Designing a minibinder against IprA

The target was the IprA winged helix-turn-helix domain-containing protein from Enterobacter.

Target sequence: MMNTEITPQQKLENIIRSLREKRSVMVSGREDIAMTLRAHPTVFFLEEGRASLRLKSNGYIIADFTAPAVLGLELLCGHEPDTTVAIQDSARLIQVLSSDLAAEIELSGMWHDVFSILADNARHVRDNLAISAFGSNYHIVRHHLLALSNGDGGLLKQESFHRYISERSTVSRSTLYKVVRSLQAGQYITMERGKLIELRHLPKNY

Starting binder: SPRERRNRRGLDRAHADLQDALDELIDAEDALLSSPRITDRLLRRYFRAHADERRALADWADAVDRVR

The predicted pose of the binder on its target:
């Protein structure tokens, strides 16, 4: 008997793990992984760690995921991927053909579950991108610093936050550096060897 | 500078277009969710919205590169 409710994401994770043809992917370190197998689009289940979707065209990171997560559901439509899966530190993933997953979703009657996840992801992307256009440079930087701190804290210690923010924002490199230096001078952040060690309460406006 | 202002206006336009495309994509997904049956009409709306969003995203990415 099931004592807890299985979410749409958990159902999808179970299907992905049960697929006969799948590829286990283990990454230690920084890597970009193609969202294809034998030239066919693929979907990933992120079992452990963190992963991102990076645009092939300019390297911009449009989405971040923390395990457990499913990446690349938009590829169920069969379109060629315009992104890669970017790993900054470490991850364990299961990679499956989008066509195999689509067939299982059809057989299991799970399209409503899939579209629920897709709609939530699209809202998240919309909200994140809205910040980049309507905030000041400080608000953009603040958003990303808070996003780094909202995780388990390991991301702050494991990744150059200058690279993190530059890959996710419209803020120029020079402006980013100026904002960071100003926050350091105000003692809102502490850095060691380019990495963020401590983040104190950031003012809403600076 | 005139070039910087032009590039910012281009980014603003690309951003608005992308936000509109994301709104339509969400609407198409919500229509699928609220329907007891996934019809060809609902799927075609979704596929068009998805393709439009991908195109708007690519245009936006180009505009971002011009300003940063």
């Amino acid at each position: 008997m099931m004592n807890t409710e299985i979410t749409p994401q958990q159902k999808l994770e179970n299907i992905i793990r049960s697929l006969r043809e799948k590829r286990s992917v283990m990454v230690s370190g920084r890597e970009d992984i193609a969202m294809t197998l034998r030239a066919h689009p693929t979907v990933f289940f992120l079992e452990e760690g963190r992963a991102s979707l990076r645009l092939k065209s300019n390297g911009y990171i449009i989405a971040d995921f923390t395990a457990p997560a499913v990446l690349g559901l938009e590829l169920l439509c069969g379109h060629e991927p315009d992104t890669t899966v970017a790993i900054q530190d470490s991850a364990r993933l299961i990679q499956v053909l989008s066509s195999d997953l689509a067939a299982e979703i059809e057989l299991s009657g799970m399209w409503h579950d899939v579209f629920s996840i897709l709609a939530d992801n699209a809202r998240h992307v919309r909200d994140n991108l809205a910040i980049s256009a309507f905030g000041s440079n400080y608000h953009i930087v603040r958003h990303h610093l808070l996003a780094l701190s909202n995780g388990d804290g390991g991301l702050l210690k494991q990744e150059s936050f200058h690279r993190y923010i530059s890959e996710r924002s419209t803020v120029s490199r020079s402006t980013l550096y100026k904002v960071v230096r100003s926050l350091q001078a105000g003692q809102y952040i502490t850095m060691e060897r380019g990495k963020l060690i401590e983040l104190r309460h950031l003012p809403k406006n600076y | 500078s005139p070039r910087e202002r032009r590039n910012r206006r281009g980014l603003d336009r690309a951003h608005a277009d992308l936000q509109d495309a994301l709104d339509e994509l969400i609407d198409a997904e919500d229509a699928l969710l609220s329907s007891p049956r996934i019809t060809d009409r609902l799927l075609r709306r979704y596929f068009r919205a998805h393709a439009d969003e991908r195109r708007a995203l690519a245009d936006w990415a180009d505009a971002v590169d011009r300003v940063r």

All structures and binding effects here came from computation, not measurement.

The first variant was I38L. The binder's loop residue Ile38 lay against the target's Trp111, His112 and Phe115. Predicted binding moved sharply downward, and the starting design remained the incumbent. Leucine kept those neighbours, but the binder's Asp23 lost its salt bridge to target Arg126, suggesting that altered branching in the loop disturbed the seating of helix 1.

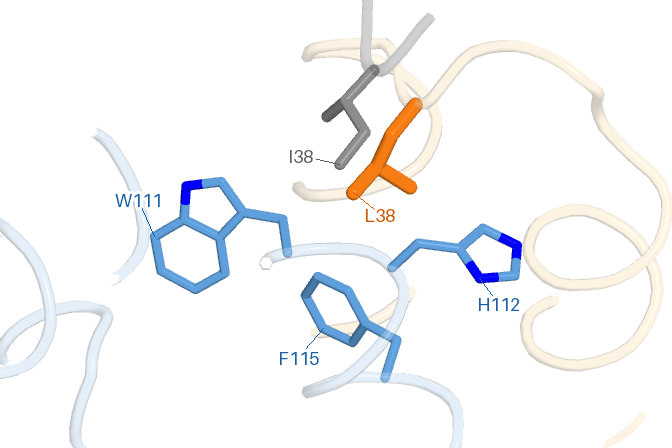
I38L, with the old side chain gray, the new one orange, and target Trp111, His112 and Phe115 blue. Each close-up shows one of several predicted models, with close polar atoms joined by dashes; a bond that most other predictions lack is treated as absent in the text.

H15N+P36R+E53Y changed both helices and the loop. His15 had rested on target Leu129 and Ala133, Pro36 had grazed target His112, and Glu53 had no steady partner. The model said the interface strengthened, and this became the incumbent. Asn15 hydrogen-bonded to target Ser132, while Arg36 and Tyr53 made only glancing contact. The binder's Arg54 gained hydrogen bonds to target His79 and the Glu80 backbone. These polar links probably helped, though no mutation was isolated.

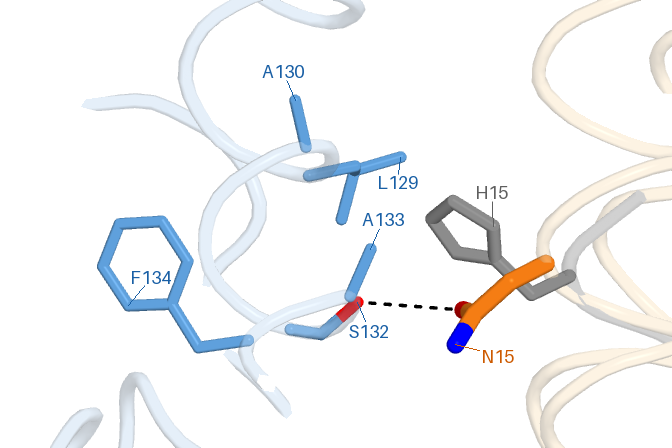
H15N beside target Leu129, Ser132 and Ala133.

L22Q+D23W+R54Y replaced Leu22, which touched target Val125 and Arg126; Asp23, which paired with that arginine; and Arg54, which engaged target His79, Glu80 and Asp82. The variant was predicted to bind far less tightly than the incumbent. Gln22 still met Arg126, but the salt bridges from positions 23 and 54 vanished and the binder shifted, plausibly for want of these anchors.

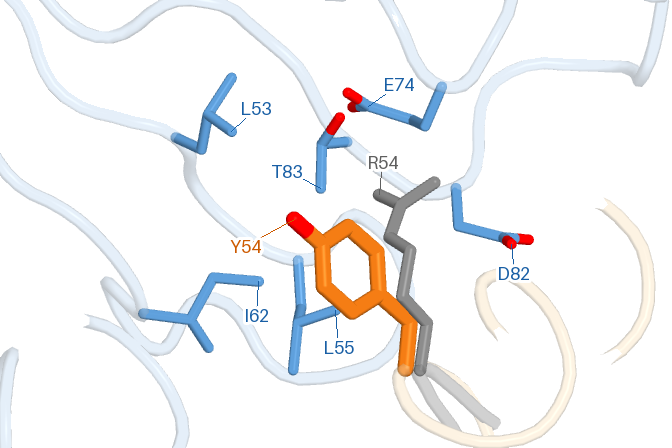
R54Y near target Ile62, Asp82 and Thr83, with the old binder overlaid on the new pose.

R68M altered the binder's terminal arginine, which touched target Thr170 and hydrogen-bonded to the target backbone at Asn58, Ser166 and Ser169. Once it was made, the modelled grip was about as tight as the incumbent's. Methionine kept only the Thr170 contact, so those hydrogen bonds seemed dispensable.

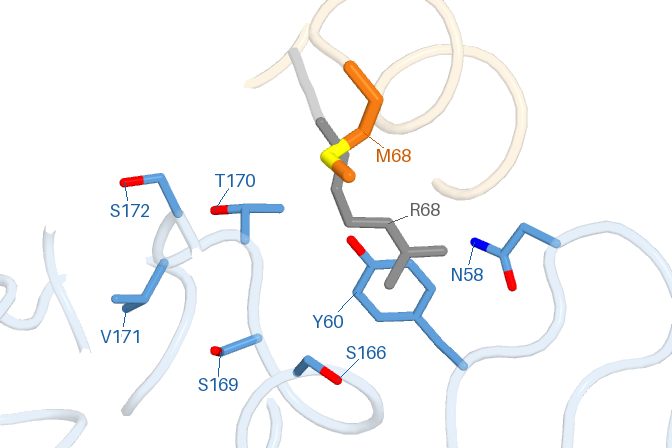
R68M beside target Asn58, Ser166, Ser169 and Thr170.

In Q19M+R54K+W60Y, Gln19 had brushed target Arg126, Leu129 and Ala130, Arg54 had held the target's His79 loop, and Trp60 had nestled against target Leu55, Tyr60 and Leu129. The direction of predicted binding was downward. Met19 met Leu129 and Ala130, Lys54 kept the salt bridge to target Asp82 without arginine's hydrogen bonds, and the new tyrosine missed Leu55. Either loss could have mattered.

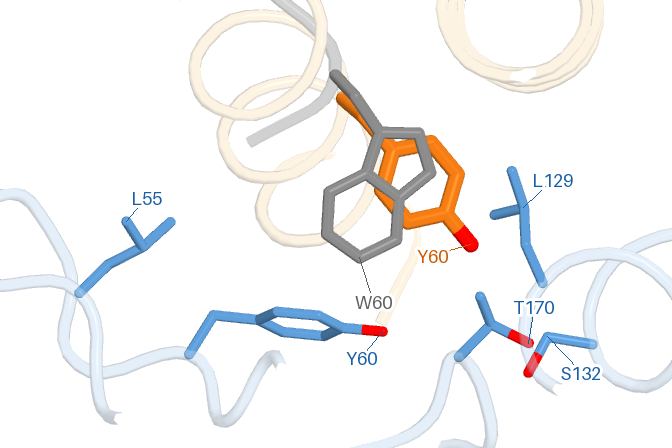
The binder's W60Y among target Leu55, Tyr60 and Leu129.

I26E changed a helix 1 isoleucine lying against target Ala122, Arg123 and Arg126. According to the model, the interface weakened greatly. Glutamate only skimmed Arg126, and the binder moved. Despite the nearby positive charges, this site apparently preferred a hydrophobic group against the alanine and the arginines' aliphatic stems.

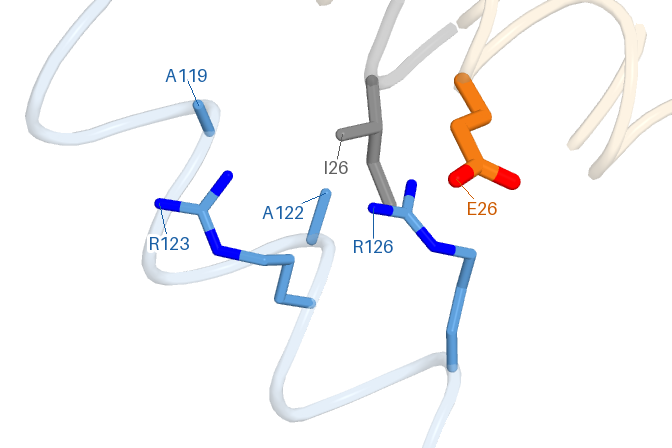
I26E facing target Ala122, Arg123 and Arg126.

S35R+Y53H+R68K replaced Ser35, whose backbone bonded to target His112; Tyr53, which grazed target Ile62 and Val125; and Arg68, beside target Thr170. This variant was expected to bind less tightly than the incumbent. Arg35 kept the backbone bond, His53 had no steady partner, and both Lys68 and the binder's Asp65 lacked the earlier hydrogen bonds to target Asn58. The cost could not be assigned to one mutation.

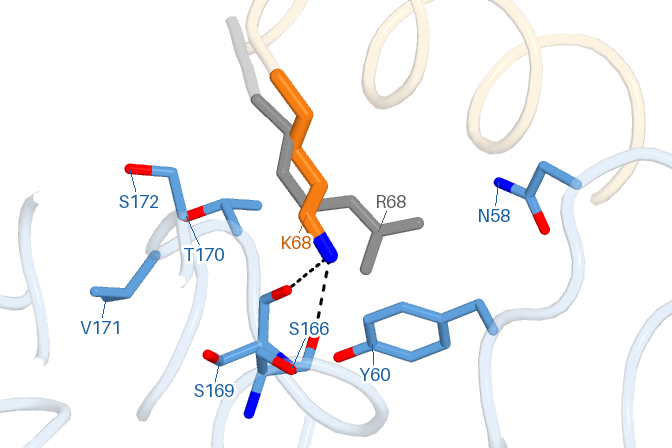
R68K near target Asn58, Ser166, Ser169 and Thr170.

R54Y, now alone, replaced the helix 2 arginine that bonded to target His79, Glu80 and Asp82. With it made, the computed grip was far looser than the incumbent's. Tyrosine settled against target Ile62, Glu74 and Thr83 in a shifted pose. A neutral ring evidently could not replace a charged group donating several hydrogen bonds.

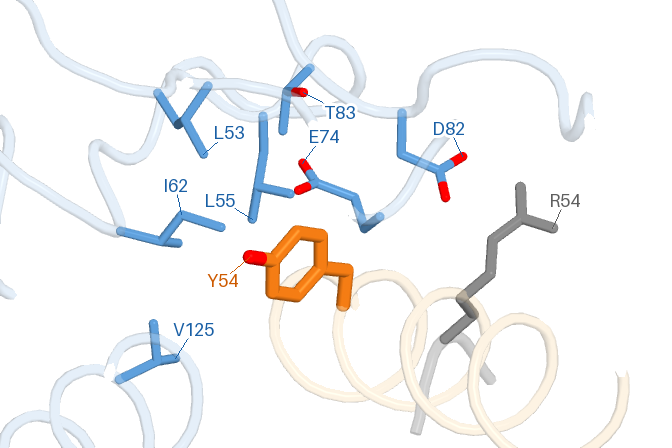
R54Y among target Ile62, Glu74, Asp82 and Thr83.

L57M exchanged a helix 2 leucine that touched target Leu55. Predicted binding moved in neither direction, and the incumbent stayed. Methionine reached target Ile62 as well as Leu55, suggesting a patch that accepted another hydrophobic shape without rewarding the extra contact.

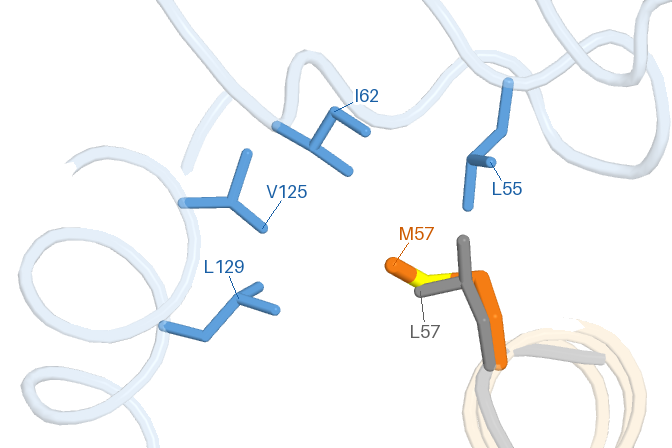
L57M beside target Leu55 and Ile62.

N15E replaced the helix 1 asparagine bonded to target Ser132. The model reported a much weaker interface. Glutamate lost that bond and scarcely reached target Ala133, while hydrogen bonds from helix 2 to target His79 and Asn58 also disappeared. The longer, charged side chain probably fitted poorly here.

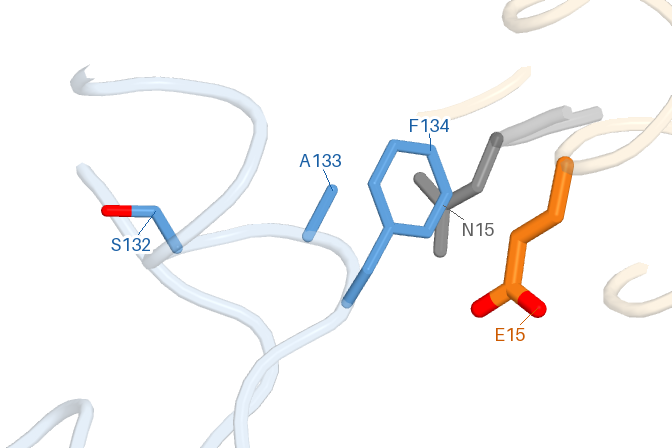
N15E near target Ser132, Ala133 and Phe134.

D23T changed the helix 1 aspartate salt-bridged to target Arg126. The variant was predicted to bind about as tightly as the incumbent and was not kept. Threonine hydrogen-bonded to the same arginine, so a neutral polar partner appeared sufficient.

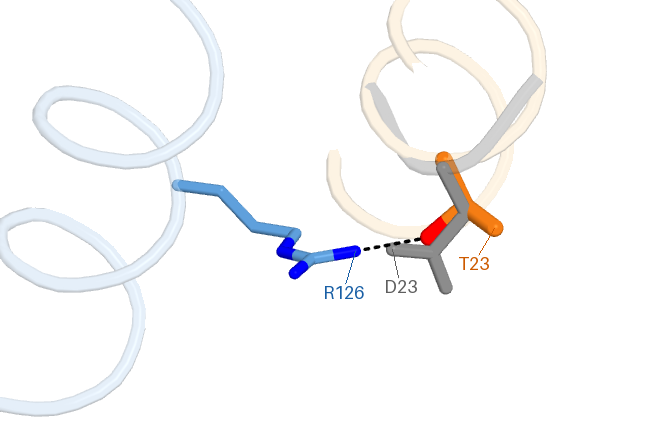
D23T facing target Arg126.

L33A shortened a leucine at the end of helix 1 that leaned on target His112 and Ser116. Once it was made, the modelled grip tightened, and this variant became the incumbent. Alanine sat against target Phe115 and Ser116. The binder's Glu29 and Ser35 gained hydrogen bonds to the target's Ala119 backbone and His112, respectively, although its Leu32 lost a backbone bond to His112. The smaller side chain may have let this end settle more snugly.

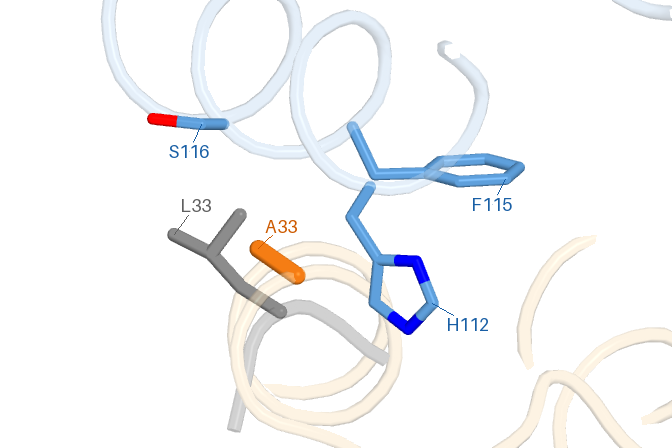
L33A beside target His112, Phe115 and Ser116.

L57V+W60L+V67I altered helix 2, where Leu57 met target Leu55, Trp60 spanned target Leu55, Tyr60 and Leu129, and Val67 brushed target Thr170. Predicted binding went steeply downward. The binder shifted, with Val57 against target Ile62, Val125 and Leu129, Leu60 retaining only Leu129, and Ile67 disengaged. Losing the broad tryptophan ring was a likely cause, though it was not tested alone.

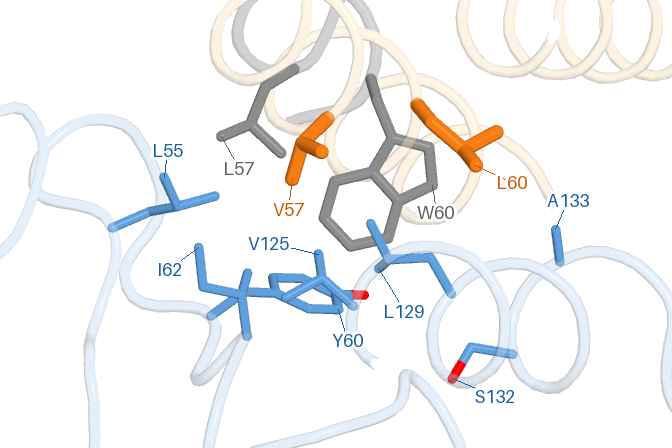
L57V+W60L among target Leu55, Tyr60, Ile62 and Leu129.

In Q19T+E29D+R68K, Gln19 had touched target Ala130, Glu29 target Leu118 and Ala119, and Arg68 target Asn58, Ser166 and Thr170. The model left the interface about as strong, and the incumbent stood. Thr19 lost contact, Asp29 preserved glutamate's interactions, and Lys68 still reached Ser166 and Thr170. Position 19 seemed to contribute little.

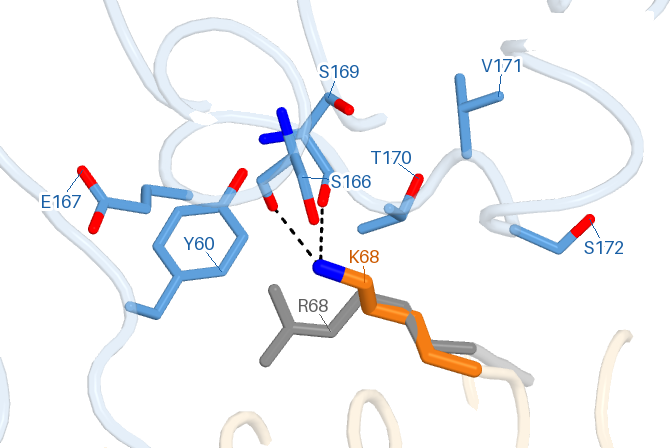
R68K beside target Ser166, Ser169 and Thr170.

R8N+L22Y+W60M replaced Arg8, which skimmed target Asn137 and Thr170; Leu22, against target Arg126; and Trp60, on its hydrophobic patch. This variant was computed to bind far less tightly than the incumbent. Tyr22 kept Arg126, but Asn8 had no steady partner, Met60 only grazed target Ala133, and the pose changed. Suspicion again fell on removing tryptophan, although the other mutations may have contributed.

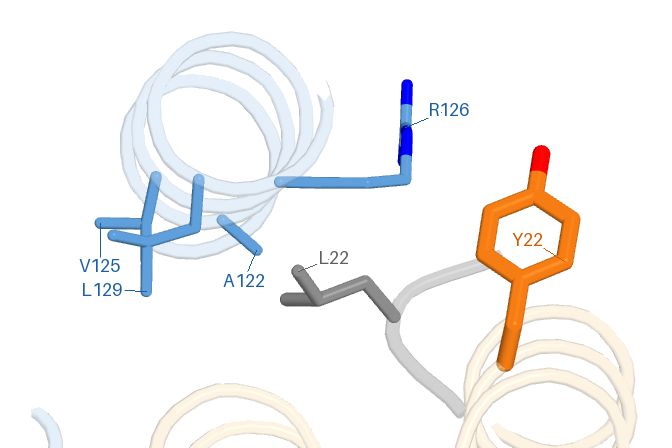
L22Y near target Ala122, Val125, Arg126 and Leu129.

E29Q+S35N+L57I changed Glu29, beside target Leu118 and Ala119; Ser35, bonded to target His112; and Leu57, against target Leu55. With these made, the expected grip roughly matched the incumbent's, and none was kept. Gln29 retained glutamate's contacts, implying that charge was unnecessary there. Asn35 kept only the backbone bond to His112, and Ile57 added target Ile62.

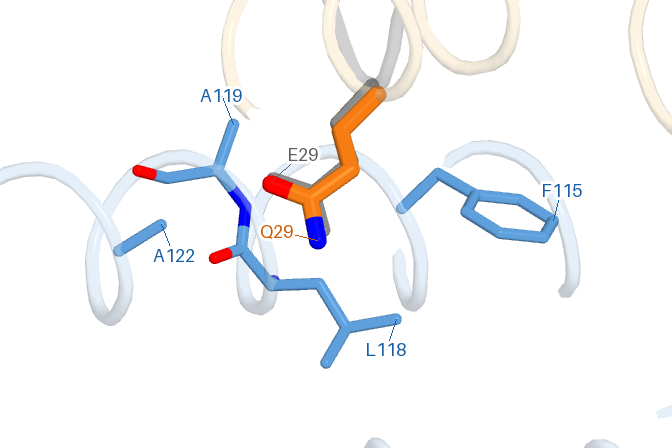
E29Q beside target Phe115, Leu118 and Ala119.

D23Q+L25R+L57I replaced Asp23, paired with target Arg126; Leu25, just reaching target Ala122; and Leu57, on target Leu55. Predicted binding showed no clear movement, so the incumbent remained. Gln23 hydrogen-bonded to Arg126, Arg25 lay against Ala122, and Ile57 again added target Ile62. A hydrogen bond once more seemed an adequate substitute for the salt bridge.

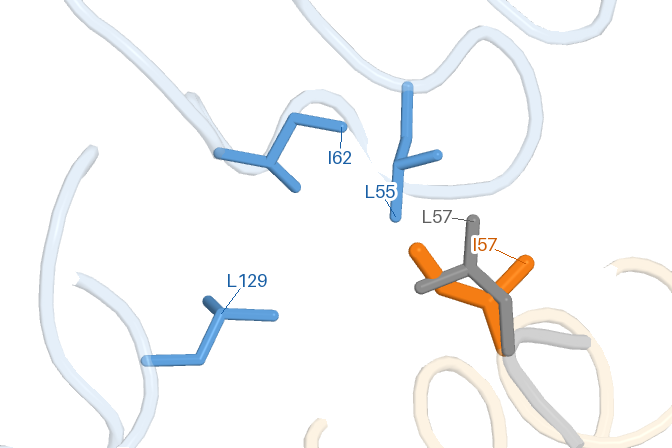
L57I among target Leu55, Ile62 and Leu129.

The best design carried H15N+L33A+P36R+E53Y. It was predicted to bind far better than the start, with a confidently modelled interface.

Final binder: SPRERRNRRGLDRANADLQDALDELIDAEDALASSRRITDRLLRRYFRAHADYRRALADWADAVDRVR

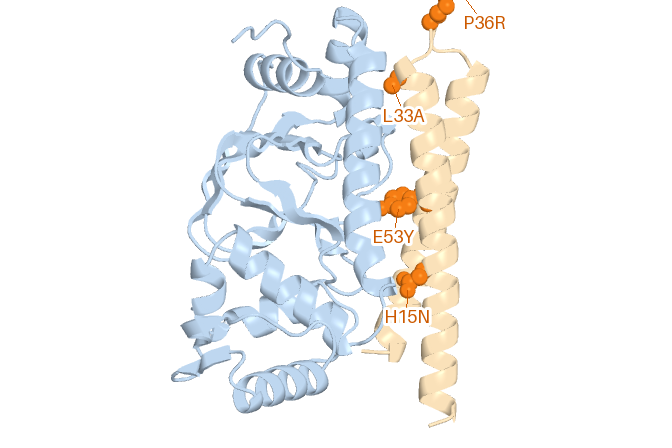
The final complex, with the target pale blue, the binder pale orange and the mutated side chains as orange spheres.

Overall, the predictions favored hydrophobic anchors of particular shapes: Ile26 against target Ala122, Arg123 and Arg126, Ile38 against target Trp111, His112 and Phe115, and probably Trp60 across target Leu55, Tyr60 and Leu129. They also favored Arg54 for bonding to the target loop from His79 to Asp82, a short neutral amide at binder position 15 facing target Ser132, and a small side chain at binder position 33.

Elsewhere on the binder, the model accepted aspartate, threonine or glutamine at 23, an acid or amide at 29, leucine, methionine or isoleucine at 57, and methionine at 68. It disfavored glutamate at 15 or 26, leucine at 38, tyrosine at 54, and every combination that replaced Trp60.